The binder covers a loop-rich surface on the target, a peptidase M15A C-terminal domain-containing protein. A stretch of glycines and serines forms one part of this surface, while aromatic rings, histidines and charged side chains make up much of the rest.

Target sequence: MKLTTNFSKEEFDSHDGAQMSNDILGNIKMVAQNLQVLRDYFGKPIKVNSGYRSPEHNAKVGGSPSSQHKLGKAADIVVSGETPERVLETIEQLIDTGQMQQGGLGLYDTFVHYDIRGTKARWDYSKNK

Starting minibinder, 63 residues: MKKSDALRLFKKYIEIVGDLAVSEMNIEMFFHDIMEGKDISEEEGREFLKLFKEEWEKWKASR

Structure prediction before any mutation:
Amino acid sequence: MKLTTNFSKEEFDSHDGAQMSNDILGNIKMVAQNLQVLRDYFGKPIKVNSGYRSPEHNAKVGGSPSSQHKLGKAADIVVSGETPERVLETIEQLIDTGQMQQGGLGLYDTFVHYDIRGTKARWDYSKNK
Amino acid sequence: MKKSDALRLFKKYIEIVGDLAVSEMNIEMFFHDIMEGKDISEEEGREFLKLFKEEWEKWKASR
Repeated sequence: MKLTTNFSKEEFDSHDGAQMSNDILGNIKMVAQNLQVLRDYFGKPIKVNSGYRSPEHNAKVGGSPSSQHKLGKAADIVVSGETPERVLETIEQLIDTGQMQQGGLGLYDTFVHYDIRGTKARWDYSKNK
Repeated sequence: MKKSDALRLFKKYIEIVGDLAVSEMNIEMFFHDIMEGKDISEEEGREFLKLFKEEWEKWKASR
């Protein structure tokens, strides 16, 4: 199911194959729309390593009960040819100009977490700090 | 969450997934999954990640 020019629903599916509810799918569509803005900015492929996480799968892997991934409001991403640091800085700029929705941004050595919680949240667990 | 609790969850995670799916990214994603929304400092988070990476190395050495 195509959500935007470059993103399909299947890229955000919970890894256990759980079906998305309509509410979850609605949130995932919004996440995909925001990631499409980022994709257009970089002109480079974005890999979604984790999107929606079903409550059952989340519990199996020890995930937090409060995870934005359980709500379908988050994605953990890598942009081809870009560092996580560059990706985070770019999302910050796009949020600041109103082109992407405000939410959580987390920096790791290997990926960036982005979510659409609506309130600003920032964390940096990278070694380059 | 206390370091001992987090490490216990990580050891259980390794037992479930084994060496089939463990990578630096998966370790970071596991940390992210268990700590999302919790009030920890960035320094504390880096300490957890270091502990997880060290525990994974021990697991690999014991196989």

All structures and effects on binding here come from computer modelling, not from measurement. Each mutant is made from the best design so far, called the reference, and compared with it.

## Mutant 1

Glu36, in a binder loop, hydrogen-bonds to the target's Ser64, Ser67 and Gln68 and forms a salt bridge with its Arg117. What does changing Glu36 to Trp do?

Prediction: Binding weakens, and the mutant cannot be placed reliably. A bulky, neutral ring probably cannot stand in for the carboxylate in this polar network.

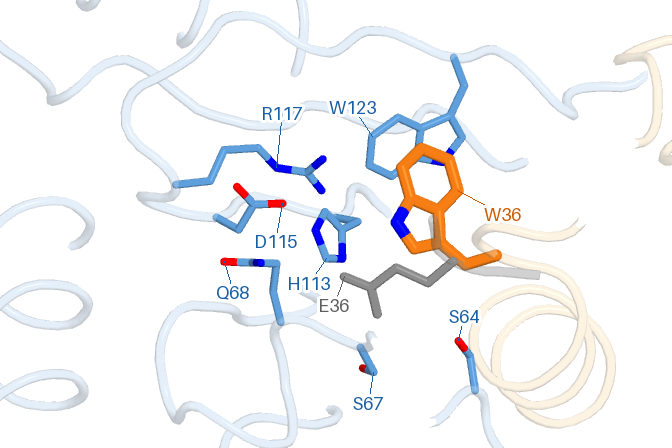
Glu36 (gray) to Trp (orange), with target residues in blue, including Ser67, Gln68 and Arg117. Only one of the repeated predictions is pictured each time, with dashes for its possible hydrogen bonds; a bond that most other predictions lack is treated as absent in the text.

## Mutant 2

Met25, on the binder's second helix, rests against the target's Asn49 and Thr110. How does Met25 to Tyr fare?

Prediction: The effect is negative, and the binding arrangement is uncertain. Flexible methionine may fit this spot better than a rigid ring.

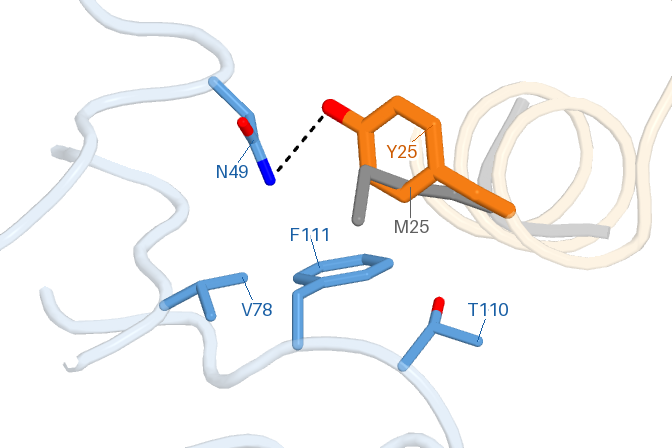
Met25 to Tyr beside target Asn49 and Thr110.

## Mutant 3

Ile16, on the binder's first helix, only grazes the target's Lys60. What follows from Ile16 to Glu?

Prediction: Binding is about the same, so the reference keeps Ile16. Glutamate also just brushes Lys60, perhaps too loosely for the opposite charges to matter.

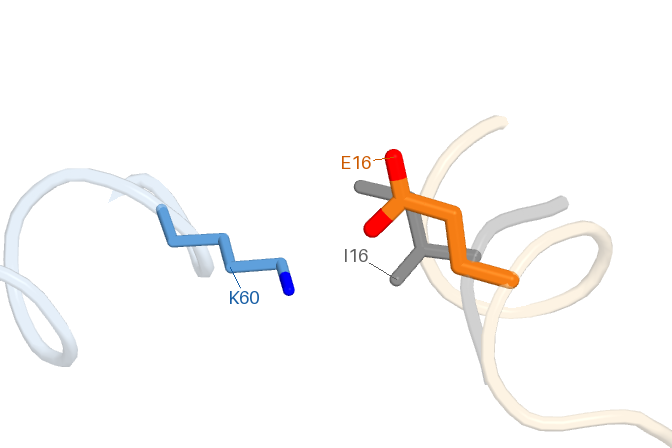
Ile16 to Glu near target Lys60.

## Mutant 4

The binder's Glu28, on the second helix, lies against target residues Tyr108 through Phe111, hydrogen-bonding to the backbone of Asp109 and Thr110 and to the Thr110 side chain. What about Glu28 to His?

Prediction: The mutant is expected to bind far more weakly, with no dependable placement. Histidine probably cannot accept several hydrogen bonds at once as a carboxylate does.

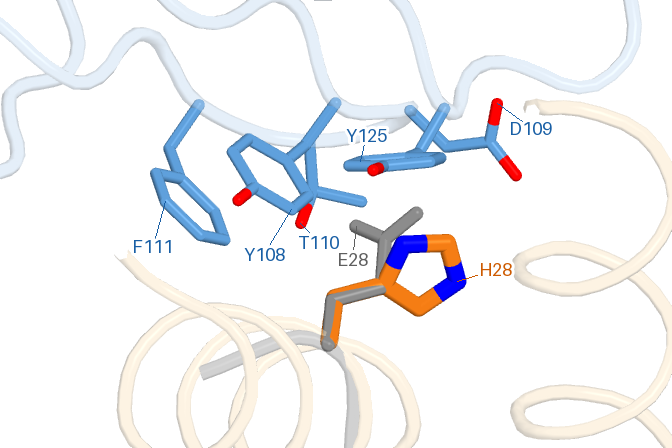
Glu28 to His at the target loop from Tyr108 to Phe111.

## Mutant 5

Besides Glu28 with its hydrogen bonds, the binder has Phe30 (second helix) and Ile40 (loop), which skim the target's Val61 and Tyr125, respectively. What if Glu28 to Tyr, Phe30 to Tyr and Ile40 to Glu come together?

Prediction: The effect is strongly negative, and the new contacts are uncertain. Losing the Glu28 bonds is a plausible cause, though this mutant cannot separate the replacements.

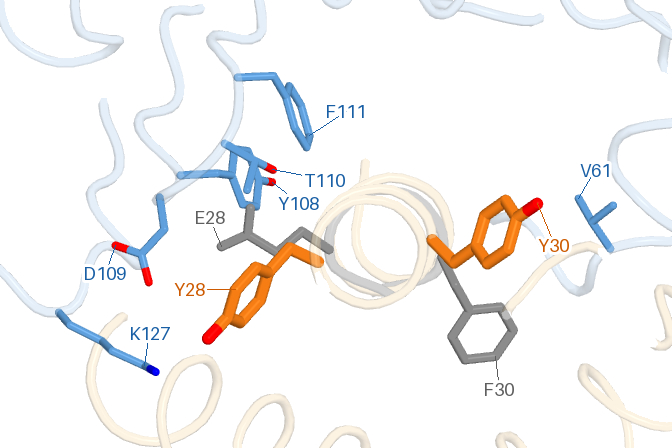
Glu28 to Tyr and Phe30 to Tyr, laid onto the reference's pose, with target Val61 and Tyr108 to Phe111.

## Mutant 6

Arg46, on the binder's third helix, forms a salt bridge with target Asp124, bonds to the backbone there and at Ser126, and touches Tyr125 and Lys129. How does Arg46 to Trp affect binding?

Prediction: It weakens binding. Tryptophan lies against Tyr125 and Ser126 without those polar bonds, and the binder's Glu42 loses its hold on Asp124 and Tyr125. Ring packing apparently does not compensate.

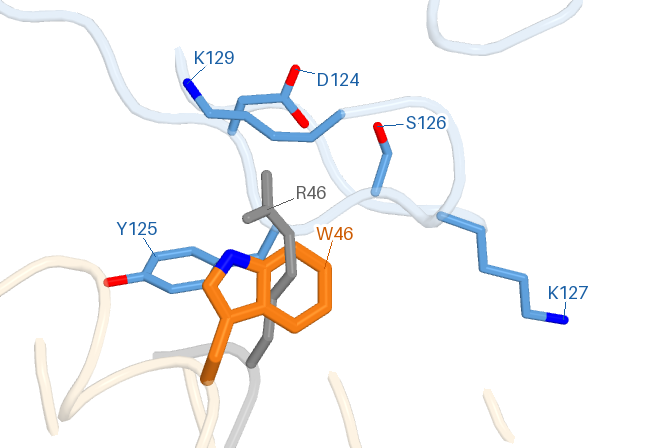
Arg46 to Trp beside target Asp124, Tyr125 and Ser126.

## Mutant 7

The binder's Glu28 bonds to the target loop despite sharing a negative charge with that loop's Asp109. What does reversing the charge, Glu28 to Arg, do?

Prediction: Binding is much weaker, and no reliable complex emerges. Arginine donates hydrogen bonds, whereas this site seems to need an acceptor more than a positive charge.

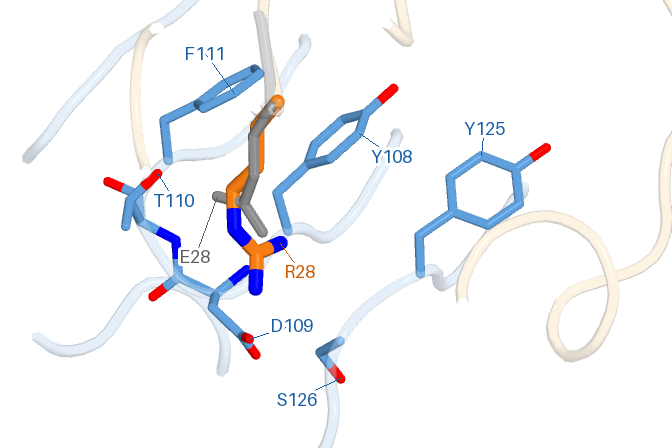
Glu28 to Arg, laid onto the reference's pose, near target Asp109 and Thr110.

## Mutant 8

Phe31, on the binder's second helix, sits against the target's Tyr108 and Tyr125. What is the effect of Phe31 to Leu?

Prediction: It is strongly negative, leaving the binder's position in doubt. Leucine is hydrophobic too, but lacks the broad, flat face that likely suits these tyrosines.

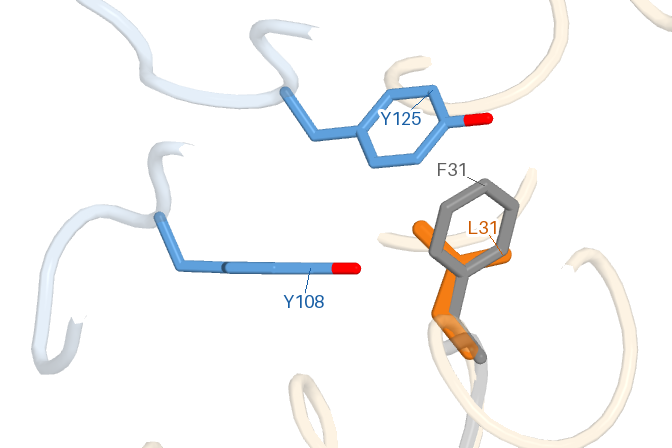
Phe31 to Leu with target Tyr108 and Tyr125.

## Mutant 9

What happens with Glu28 to Tyr alone, where the binder bonds to the target's Asp109 and Thr110?

Prediction: This mutant binds far more weakly and has no trustworthy fit. A hydroxyl on a large ring seems a poor substitute for the carboxylate, and this replacement alone could account for mutant 5.

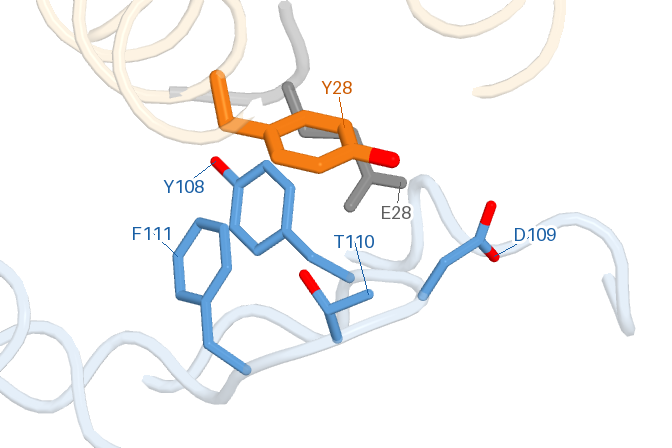
Glu28 to Tyr against target Tyr108 to Phe111.

## Mutant 10

On the binder's second helix, Met29 touches target Asn49 and Phe111, and His32 hydrogen-bonds to target His69, Tyr108 and His113. Lys38, in the following loop, grazes target Ser64. How do Met29 to Leu, His32 to Asn and Lys38 to Arg fare together?

Prediction: The mutant binds more tightly and becomes the reference. Leu29 keeps the old partners and adds the target's Asp76. Asn32 trades the His69 bond for one to Asp76, while Arg38 lightly skirts target Gly62 to Pro65. The binder's Leu9 also settles against Gly62. Engaging Asp76 may help, but no single replacement can take the credit.

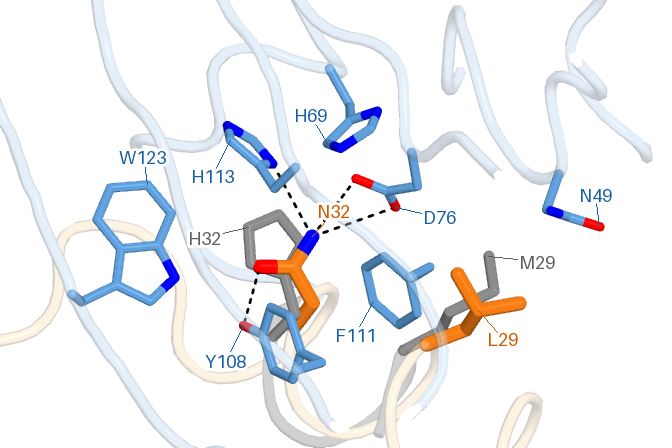
His32 to Asn and Met29 to Leu among target Asn49, Asp76, Tyr108 and His113.

## Mutant 11

Along the binder's second helix, Glu28 holds target Asp109 and Thr110, Asp33 forms a salt bridge with target Arg53, and Ile34 brushes target Val61 to Ser64. What comes of Glu28 to Lys, Asp33 to Asn and Ile34 to Phe?

Prediction: Together they greatly weaken binding, and the model cannot settle on a placement. Removing both carboxylates probably costs hydrogen bonds and the salt bridge, although each replacement's share is unknown.

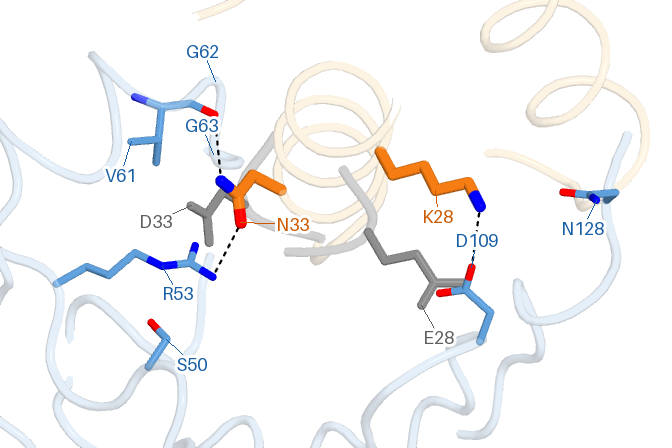
Asp33 to Asn and Glu28 to Lys, with target Arg53 and Asp109.

## Mutant 12

The binder's Asn32 bonds to target Asp76, Tyr108 and His113, its Asp33 pairs with target Arg53, and its Ile34 skims the glycine-rich stretch. What about Asn32 to Trp, Asp33 to Glu and Ile34 to Thr?

Prediction: The effect is large and negative, with no clear binding arrangement. Tryptophan may crowd a polar site, or the longer acid may misalign with Arg53; neither is tested alone.

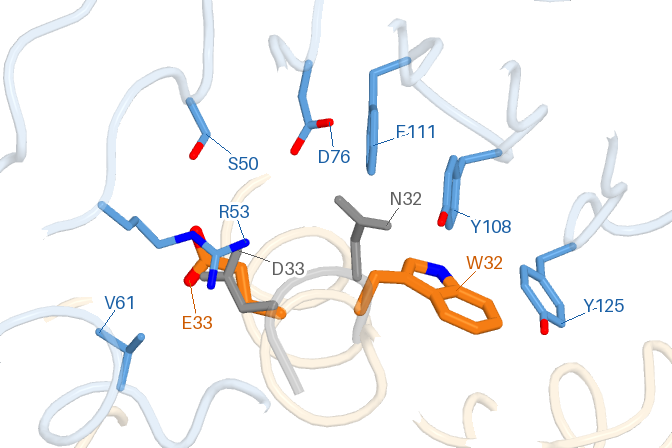
Asp33 to Glu and Asn32 to Trp, with target Arg53, Asp76 and Tyr108.

## Mutant 13

The binder's Phe30 makes only glancing contact with the target's Val61. What does Phe30 to Tyr do by itself?

Prediction: It strengthens binding and is carried forward. Tyr30 has no lasting target contact, but binder residues Tyr13, Asn32 and Glu36 now rest against target Val61, Phe111 and His113, respectively. Other contacts lapse, including that of binder Phe31 with target Tyr108. The benefit may come indirectly, from a shift in how the binder sits.

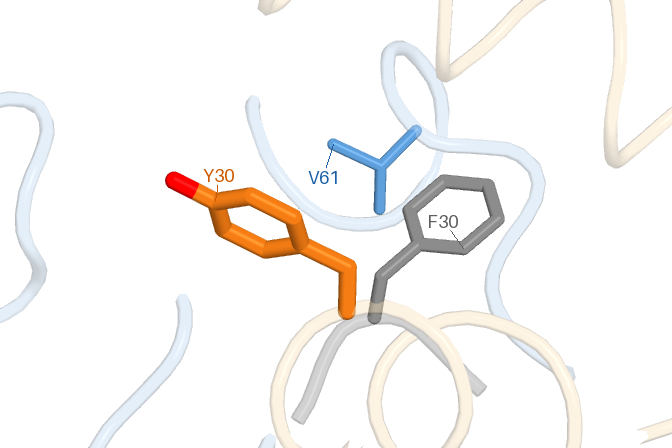
Phe30 to Tyr near target Val61.

## Mutant 14

Leu9, on the binder's first helix, now just reaches the target's Gly62. How does Leu9 to His compare?

Prediction: The mutant binds more weakly. Histidine meets Gly62 just as lightly. Elsewhere, binder Asn32 leaves target Phe111, while bonds form to target Ser64 and Asp109, so the contacts give no clear explanation.

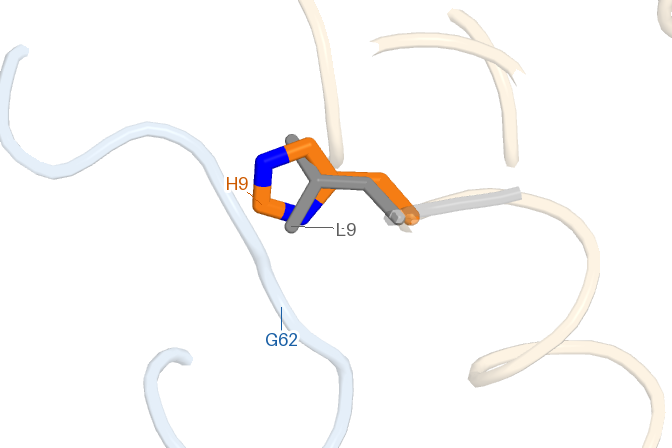
Leu9 to His near target Gly62.

## Mutant 15

The binder's Glu28 still spans the target loop from Tyr108 to Phe111. What results from Glu28 to Pro?

Prediction: Binding weakens sharply. Proline touches only Tyr108, and the binder also loses Glu24's contact with target Thr110 and Asn32's bond to target His113. Proline's side chain cannot hydrogen-bond, and it may distort the helix as well.

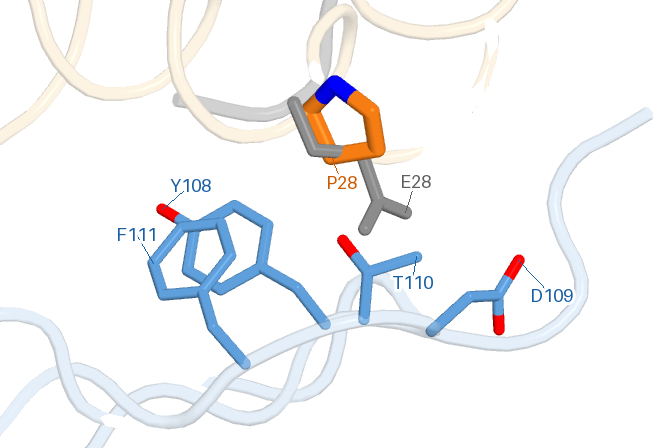
Glu28 to Pro beside target Tyr108 to Phe111.

## Mutant 16

Binder Glu24, on the second helix, touches target Thr110. In the binder's loop, Glu36 bonds to target Ser67, Gln68 and Arg117, and Arg38 to the backbone of target Gly62. What do Glu24 to Ile, Glu36 to Ile and Arg38 to Met do?

Prediction: Their joint effect is strongly negative, and the interface cannot be modelled with confidence. Hydrophobic side chains cannot make those polar bonds, which probably contributes, though the replacements are not separated.

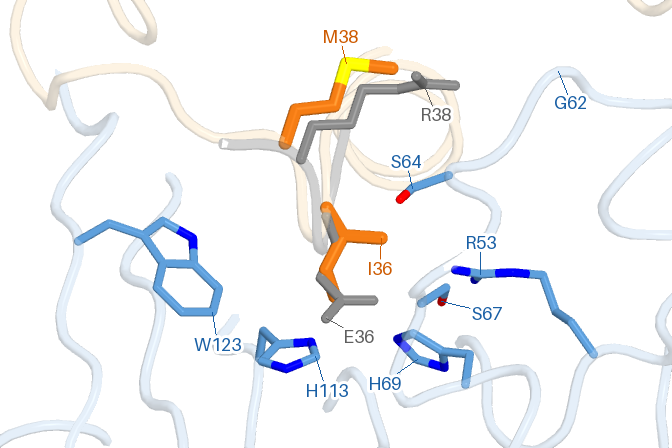
Glu36 to Ile and Arg38 to Met, with target Gly62, Ser64 and Ser67.

## Mutant 17

Asn26, on the binder's second helix, has no consistent contact with the target. What is the effect of Asn26 to Thr?

Prediction: It is positive, and this mutant becomes the reference. Thr26 has no regular partner either, but binder Ile16 now meets target Val61, and the backbone at binder Asp33 and Glu36 bonds to target Ser64. Binder Asn32 loses touch with target Phe111. A subtle adjustment of the helix could explain the gain.

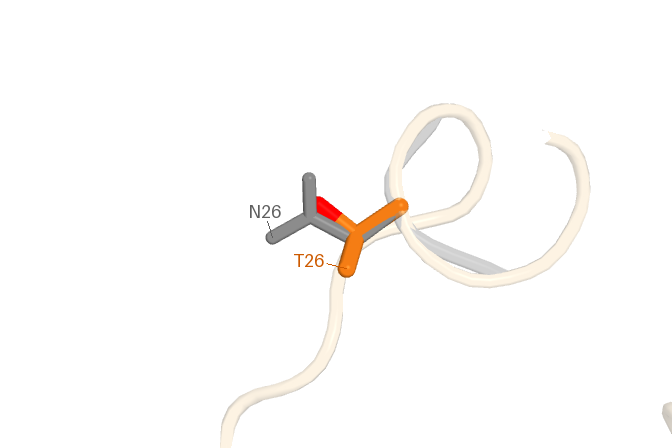
Asn26 to Thr, with no target residue close enough to draw.

## Mutant 18

The binder's Glu24 rests on target Thr110, near the like charge of target Asp109. How does Glu24 to Leu fare?

Prediction: The mutant binds far more weakly. Leucine keeps the Thr110 contact and removes the like charge, and binder Lys53 gains a salt bridge with Asp109, so the contacts do not explain the loss.

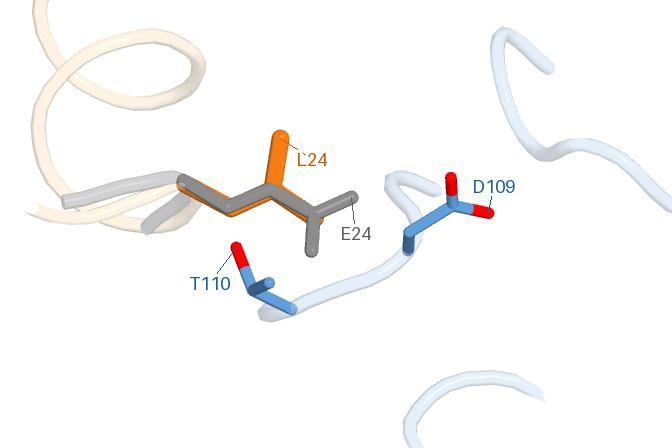
Glu24 to Leu beside target Asp109 and Thr110.

## What the predictions favor

The best design is mutant 17, predicted to bind far more tightly than the start. It carries Asn26 to Thr, Met29 to Leu, Phe30 to Tyr, His32 to Asn and Lys38 to Arg.

Final sequence: MKKSDALRLFKKYIEIVGDLAVSEMTIELYFNDIMEGRDISEEEGREFLKLFKEEWEKWKASR

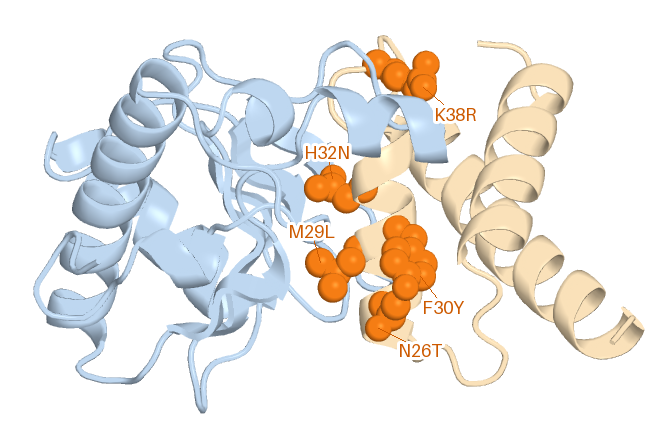
The final complex, with the target pale blue, the binder pale orange and side chains that differ from the start as orange spheres.

The binder's second helix carries much of the modelled interface. The predictions favor glutamate at 28 to accept hydrogen bonds from the target's Asp109 and Thr110, an aromatic ring at 31 against target Tyr125, and, for unclear reasons, glutamate at 24. Leu29 and the small, polar Asn32 near target Asp76, and Asp33 opposite target Arg53, are supported only by combined replacements. Beyond that helix, the favored design pairs charges: binder Glu36 with target Arg117, and binder Arg46 near target Asp124.

The predictions argue against trading these polar contacts for bulky or hydrophobic groups, putting tyrosine at binder position 25, or removing an acid merely because another lies nearby. They also favor the binder's Thr26 and Tyr30, which seem to help neighboring residues fit without holding the target themselves.